Side-chain swaps in a minibinder against a nucleotidyl transferase

The target was a nucleotidyl transferase, or possibly one domain of it.

Target sequence: MSRNLLKKMHCMVEAMTGETFYIAGGAVVDFMYGVVPKDYDMVLCKPDWNEAEAFEYLKDLSDTFAMLGCSTKIYQSYGLNLGEEVNPTSFQSMFLGCMKVTMSNCHLDILISRAPAMTEHVLKHDCNMNMVWYNGQRICWEHGGNEPKVKSLIFADGVVESRKERMYAKFGKLTSLSCA

Starting binder: MRDRFEAKFEKIVASAKRNPEFRDALIDELEFALEHGPAPQATSEFEDDDDVERFRIPRRTLRAIRLELLQRLRR

Predicted complex (target, then binder):
């Protein structure tokens, strides 16, 4: 596959929504290591919206995805599991709402972020490896390194050990693919 | 029902004409939905008092919409 899968998904979501959503975290990591992403976090930063505005936007958008044959479900409460990148106790501090979209061969999380910009949004992620996003043209990051790929994992305070173990396993798998 | 979606139609079709890869992906999703129904919702655990009933489009209306969109995309 010579085409940029991140650009393809970014363009598709922009065409469907009329907004520029950025791809954050795991899908960007997967892409950097040559793995086809199956789960995309699509983030729109709306620091001036309230939850009702986000809900109405997501409700209208769900009709668009339903028109195309996708399944959708909207979430605005505690307990939402967003691919293990978001601590459940921090959901309200990060998001106005989320819509899960199931397509034939992948899943999207459409995320309305309270952050004023992606640079602030990714700083709330639990691991340096996930402090990356695709802006429609290139991969961006805020983990402090000189390149998008990290050399070792650094976790935010309070990340549970089972989450760290899964992240180390993922990191080990991804880096071994690069050496093969 | 169609009038509610016409603006969405026009935007999607215009974008697909400018981007053949997007057009082909849409055709694939529409063909899947017409053959199998909507993609199944992923199983999730959630605690959600805000599980708000969203507007539901009748299935016959959705099928007609998808067939028309597919026809426009293939022109």
């Amino acid at each position: 596959m010579s085409r940029n899968l991140l650009k393809k998904m970014h363009c598709m979501v922009e065409a469907m929504t009329g907004e520029t959503f950025y791809i954050a975290g795991g899908a960007v990591v997967d892409f950097m290591y040559g793995v086809v992403p199956k789960d995309y976090d699509m983030v729109l930063c709306k620091p001036d919206w309230n939850e009702a505005e986000a809900f109405e936007y997501l409700k209208d958008l769900s009709d668009t995805f339903a028109m195309l044959g996708c399944s959708t479900k909207i979430y605005q409460s505690y307990g939402l599991n967003l691919g293990e990148e978001v601590n459940p106790t921090s959901f309200q501090s990060m998001f106005l709402g989320c819509m899960k979209v199931t397509m034939s061969n992948c899943h999207l999380d459409i995320l309305i972020s309270r952050a004023p910009a992606m640079t602030e949004h990714v700083l709330k992620h639990d691991c340096n490896m996930n402090m990356v996003w695709y802006n429609g043209q290139r991969i961006c990051w805020e983990h402090g390194g000189n390149e998008p790929k990290v050399k070792s994992l650094i976790f935010a305070d309070g990340v549970v050990e089972s989450r760290k173990e899964r992240m180390y396993a993922k990191f080990g798998k991804l880096t071994s693919l690069s050496c093969a | 029902m169609r009038d509610r979606f016409e603006a969405k139609f026009e935007k999607i079709v215009a974008s697909a004409k400018r981007n053949p890869e997007f057009r082909d992906a849409l055709i694939d999703e529409l063909e899947f939905a017409l053959e199998h129904g909507p993609a199944p919702q992923a199983t999730s655990e959630f605690e959600d008092d805000d599980d708000v009933e969203r507007f539901r489009i009748p299935r016959r209306t959705l099928r007609a919409i998808r067939l028309e969109l597919l026809q426009r995309l293939r022109r």

Nothing was measured in the laboratory: all structures and effects on binding were computed predictions.

The first mutant swapped P to Y at position 40, in a binder loop. The starting design, which served as the template, had no reliable docking position, so P40 had no known partner. Predicted affinity held steady. The mutant also failed to dock convincingly and was set aside.

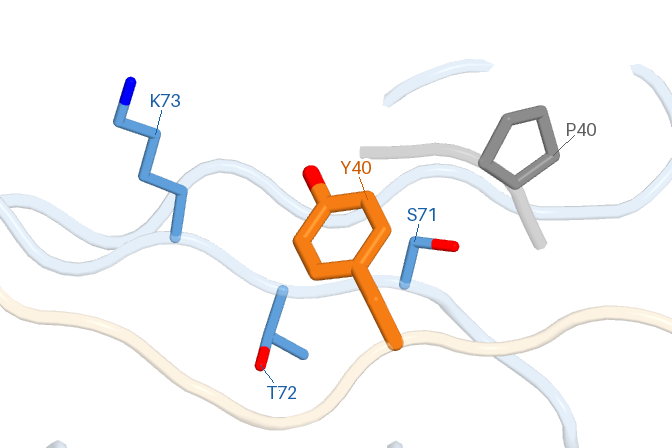
P to Y at position 40 near target S71, T72 and K73, with the old binder overlaid on the new pose, the old side chain gray, the new orange and target residues blue. Here and below, any dashes link polar atoms that lie close in one sampled model; the discussion ignores those that don't recur across predictions.

The next swap was I to P at position 57, another loop residue without assignable contacts. The mutant was expected to grip about as tightly as the template. Its placement remained uncertain, and the swap was dropped.

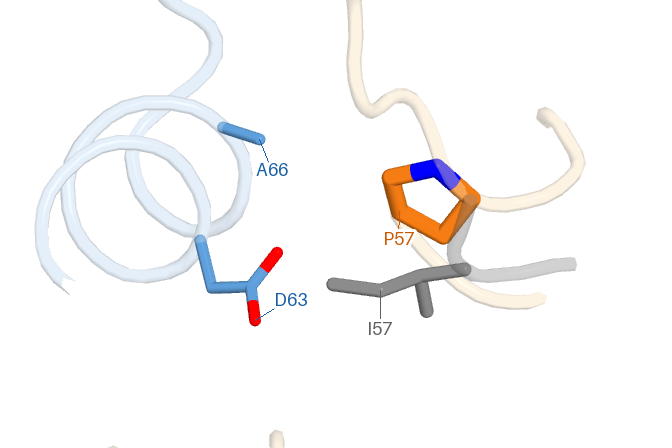
I to P at position 57, with target D63 and A66.

Loop residue D50, likewise without a known partner, was changed from D to S. Modelled binding was on par with the template. Removing the charge produced no dependable pose, so D50 stayed.

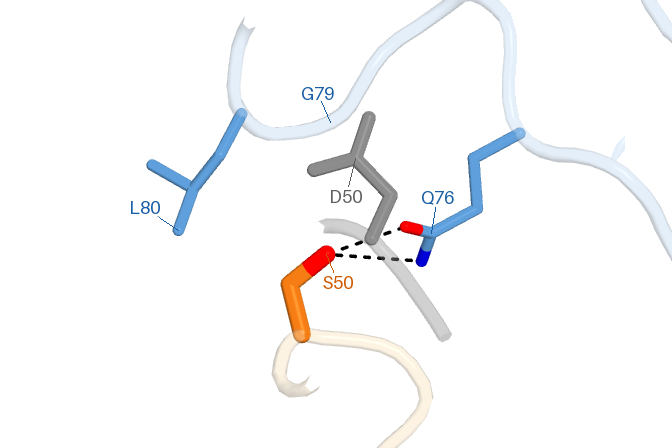
D to S at position 50 near target Q76, G79 and L80, with the old binder overlaid on the new pose.

Another mutant swapped D to Q at position 50. Predicted binding was essentially unaltered. The longer neutral side chain settled the docking no better than serine had, and was not kept.

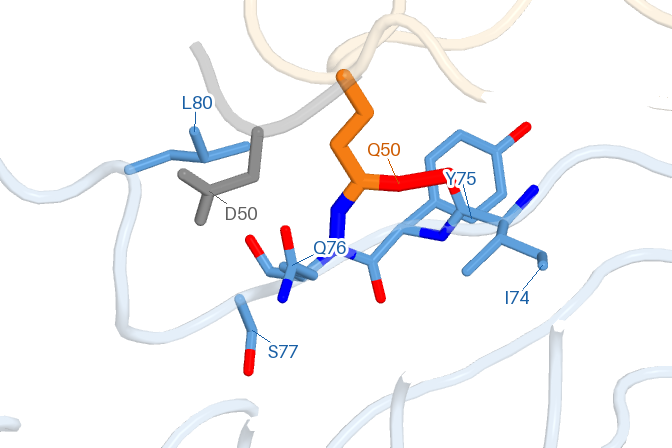
D to Q at position 50, with target I74, Y75, Q76, S77 and L80.

In the binder's first helix, F to A at position 9 replaced a large ring whose contacts were unknown. Predicted affinity improved, and this mutant became the template. The binder now had a credible pose, with A9 grazing target M67. So light a contact suggested that the benefit lay in removing bulk that had kept the helix from seating.

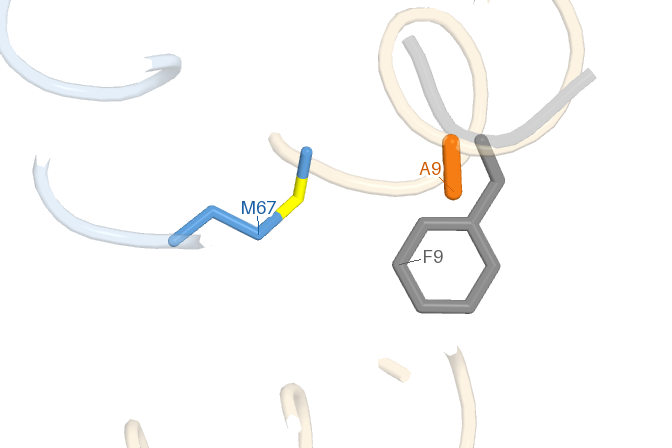
F to A at position 9, with target M67.

In the second helix came E to N at position 29. E29 had packed against target M103 and S104 and hydrogen-bonded to S104, including its backbone. The mutant was predicted to grip far more tightly and became the template. N29 kept the S104 bonds and added one to the backbone of target L68. The binder shifted, its K8 bonding to target T64 and its I12 meeting target M16 and L68. A shorter, neutral side chain probably let the helices settle closer.

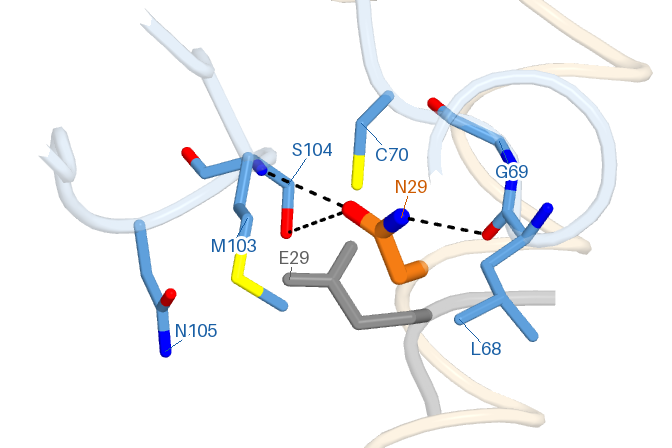
E to N at position 29, with target L68, G69, C70, M103, S104 and N105.

In the third helix, R to V at position 66 replaced an arginine that hydrogen-bonded to the backbone of target A66 and rested against target G69. Modelled binding was much weaker, so R66 stayed. Valine only brushed target M67. The binder moved, gaining packing on target F55 and M67 but losing contacts made by its own F5, I12 and N29. The arginine's reach and hydrogen bonding had probably held it in register.

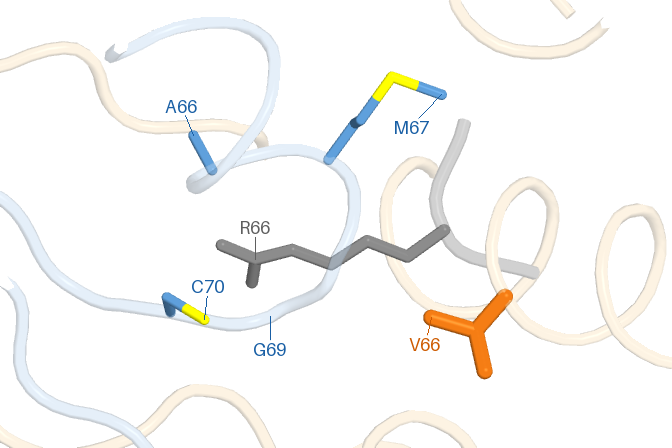
R to V at position 66, with target A66, M67, G69 and C70.

The swap R to P at position 4 replaced a first-helix residue that formed a salt bridge with target D63. Predicted binding was reduced, and the mutant was discarded. Proline made no lasting contact, while binder I12 left target M16 and binder N29 lost a bond to target S104. The missing charge was a likely cause, though proline may also have disturbed the helix.

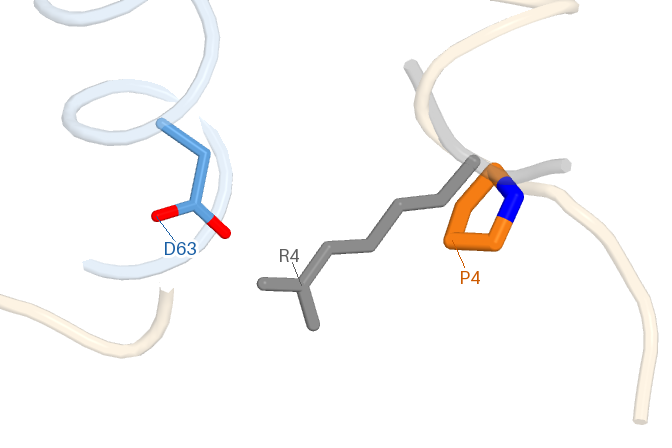
R to P at position 4, with target D63.

Next came Q to R at position 41, where the loop glutamine lay against target S71. Computed affinity held steady, and the template was retained. Arginine found no stable partner, and binder I12 lost touch with target M16. The S71 contact apparently contributed little.

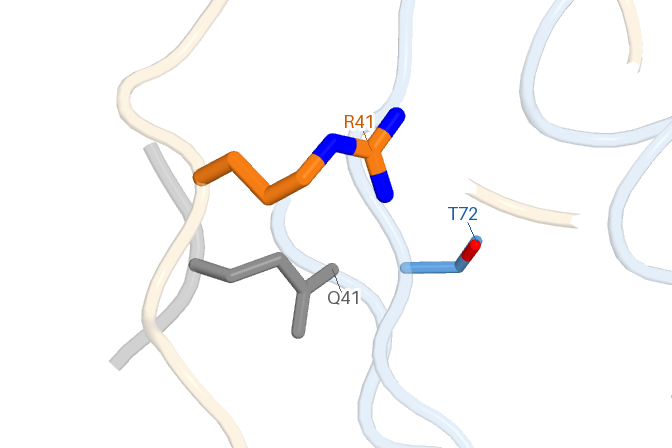
Q to R at position 41 near target T72, with the old binder overlaid on the new pose.

The swap L to Y at position 30 altered a second-helix residue packed against target L68. The mutant was expected to grip far more loosely and was dropped. It no longer had a trustworthy pose. Tyrosine was probably too bulky, or its hydroxyl too polar, for this nonpolar contact.

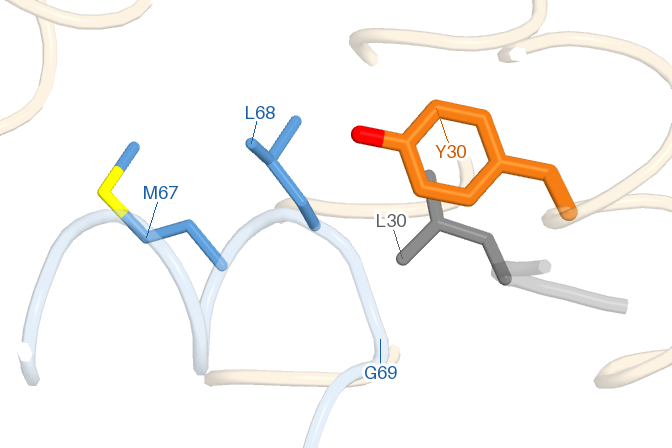
L to Y at position 30, with target M67, L68 and G69.

The swap D to P at position 48 changed a loop residue with no persistent target contact. Modelled binding was stronger, and this mutant became the template. Proline had no steady partner either, so contacts did not explain the gain. Stiffening the loop or removing a charge from an acidic stretch might have helped.

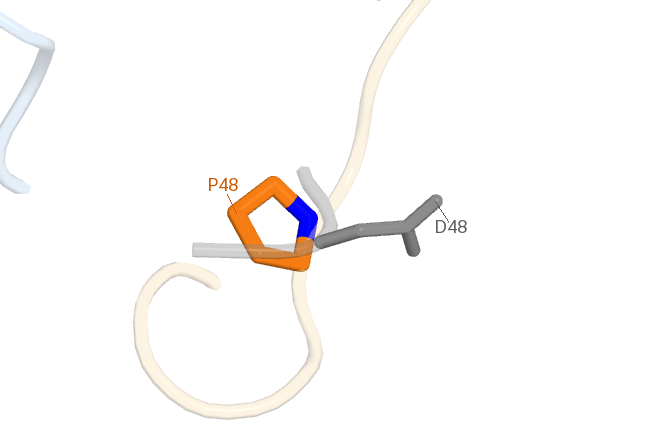
D to P at position 48, with no target residue close enough to draw.

Then came N to Q at position 29, where asparagine bonded to target S104 and to the backbones of L68 and S104. Predicted binding was greatly reduced, and N29 stayed. Glutamine kept those bonds and packed on L68, but the binder shifted. Its loop gained contacts with target G69 and T102, while its A9 lost target M67 and its I12 lost target M16 and L68. The extra methylene probably displaced the first helix from its nonpolar partners.

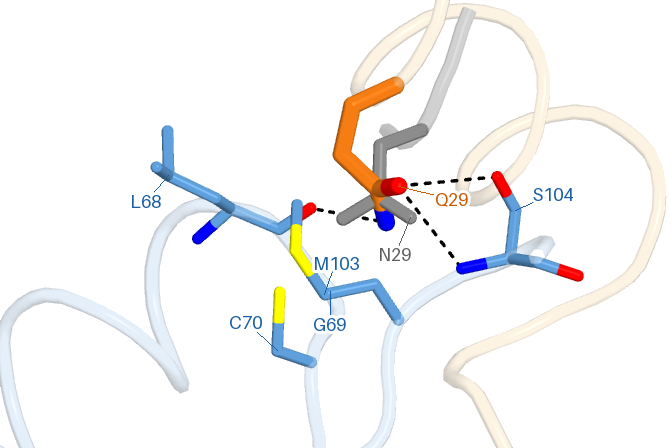
N to Q at position 29, with target L68, G69, C70, M103 and S104.

In the third helix, L to V at position 69 shortened a side chain packed against target M67. Predicted affinity improved, and the swap joined the template. Valine packed on the same methionine, so the contacts offered no clear explanation, although the smaller residue may have fitted more comfortably.

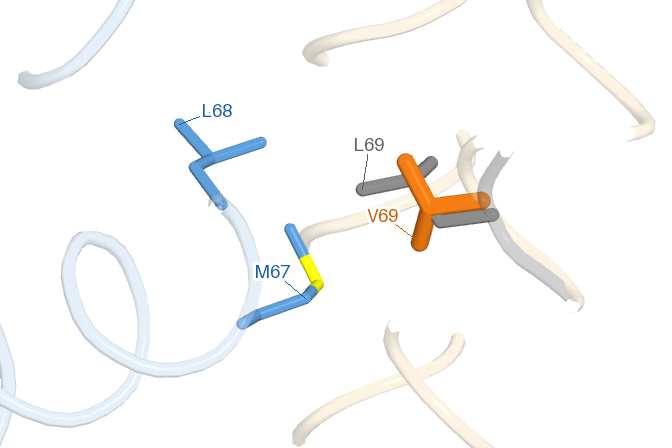
L to V at position 69, with target M67 and L68.

The swap Q to R at position 41 was repeated on this template, where Q41 packed on target S71 and T72 and hydrogen-bonded to S71 and the backbones of S71 and K100. The expected grip was about the same, and Q41 stayed. Arginine kept none of these contacts, and binder A39 lost its bond to target S71, while binder D51 engaged target I74. The loop seemed able to trade contacts at little cost.

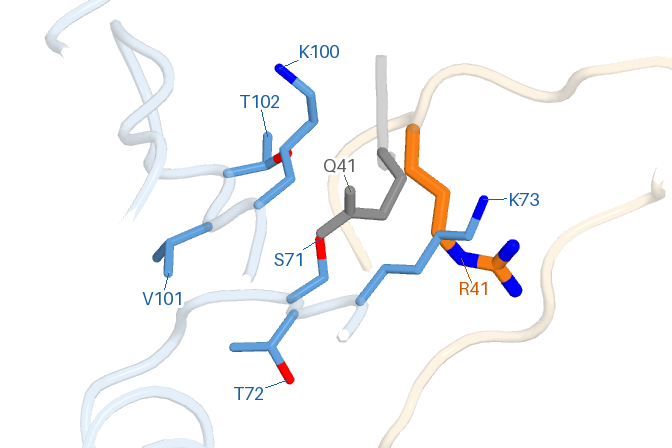
Q to R at position 41, with target S71, T72, K73, K100, V101 and T102.

The swap S to T at position 44 enlarged a loop residue with no regular target partner. Modelled binding matched that of the template, which was retained. Threonine skimmed target I74, and the binder shifted, losing the bond from its A39 to target S71 and those from its Q41 to the target backbone. Again, these loop bonds appeared dispensable.

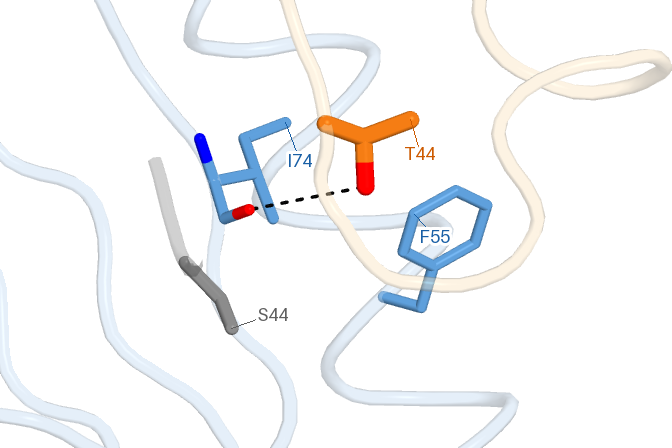
S to T at position 44 near target F55 and I74, with the old binder overlaid on the new pose.

The swap N to Q at position 29 was also revisited, with N29 now packing on target M103 as well as bonding to L68 and S104. Predicted binding was sharply reduced, and the mutant was dropped. Glutamine held the L68 backbone and packed on target L68 and C70, but lost S104 and M103. Binder K8 and A33 also lost contacts, despite some gains in the loop. Since glutamate and glutamine both fared worse than asparagine, length probably mattered more than charge here.

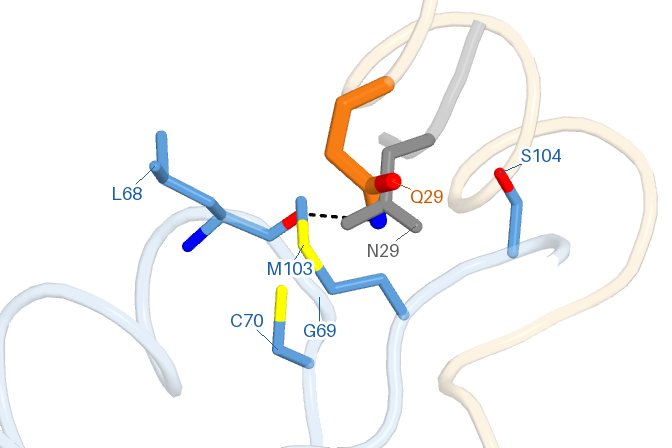
N to Q at position 29, with target L68, G69, C70, M103 and S104.

In the first helix, K to L at position 8 replaced a lysine that formed a salt bridge with target D60, hydrogen-bonded to its backbone and to T64, and packed along D63, T64 and M67. Computed affinity declined steeply, so K8 stayed. Leucine still packed on T64 and M67 but could make none of the polar interactions, and binder A9 lost target M67. New contacts from binder R4, N29 and Q41 did not compensate. This acidic spot apparently needed the lysine's charged tip as well as its nonpolar stem.

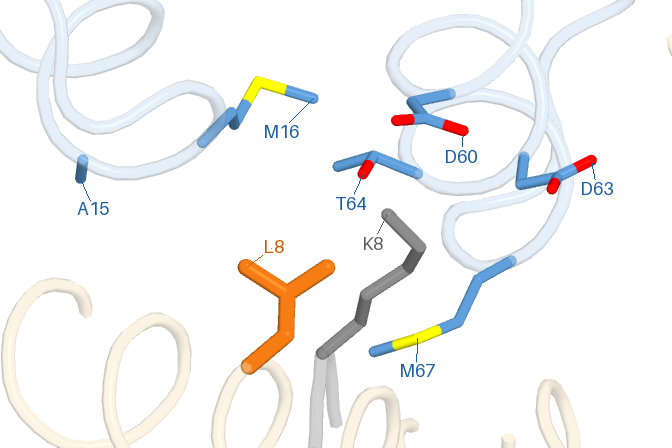
K to L at position 8, with target A15, M16, D60, D63, T64 and M67.

The best design carried F to A at position 9, E to N at position 29, D to P at position 48 and L to V at position 69. It had a confidently modelled interface and was predicted to bind far better than the start.

Final binder: MRDRFEAKAEKIVASAKRNPEFRDALIDNLEFALEHGPAPQATSEFEPDDDVERFRIPRRTLRAIRLEVLQRLRR

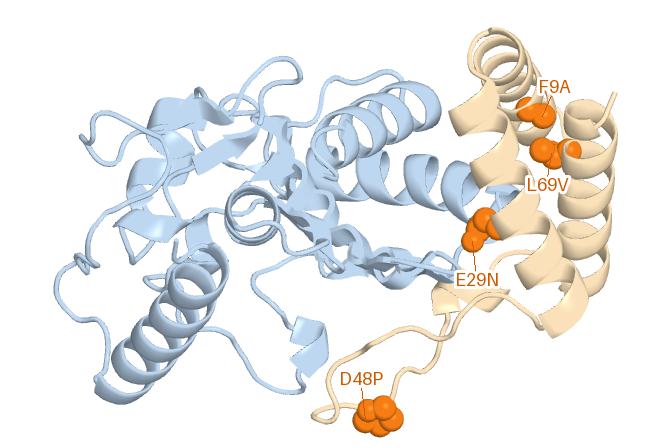
The final complex, with the target pale blue, the binder pale orange and side chains differing from the start as orange spheres.

Overall, the predictions favored close nonpolar packing around target M67 and L68. Binder F5, A9, I65 and V69 met M67, while I12, L26 and L30 met L68, and F22 covered target M12, A15 and M16. Smaller residues were preferred at binder positions 9 and 69, and leucine over tyrosine at 30.

Around this patch, the predictions favored positive side chains at binder positions 4 and 8 for target D63 and D60, a short amide at 29 bridging target L68 and S104, and a long hydrogen-bond donor at 66 reaching the backbone of target A66. Proline was favored at binder position 48 without a steady contact, while loop bonds near target S71 seemed to matter little. The changes to avoid were added bulk at binder positions 9 and 30, a longer side chain at 29, and loss of the basic residues at 4, 8 and 66.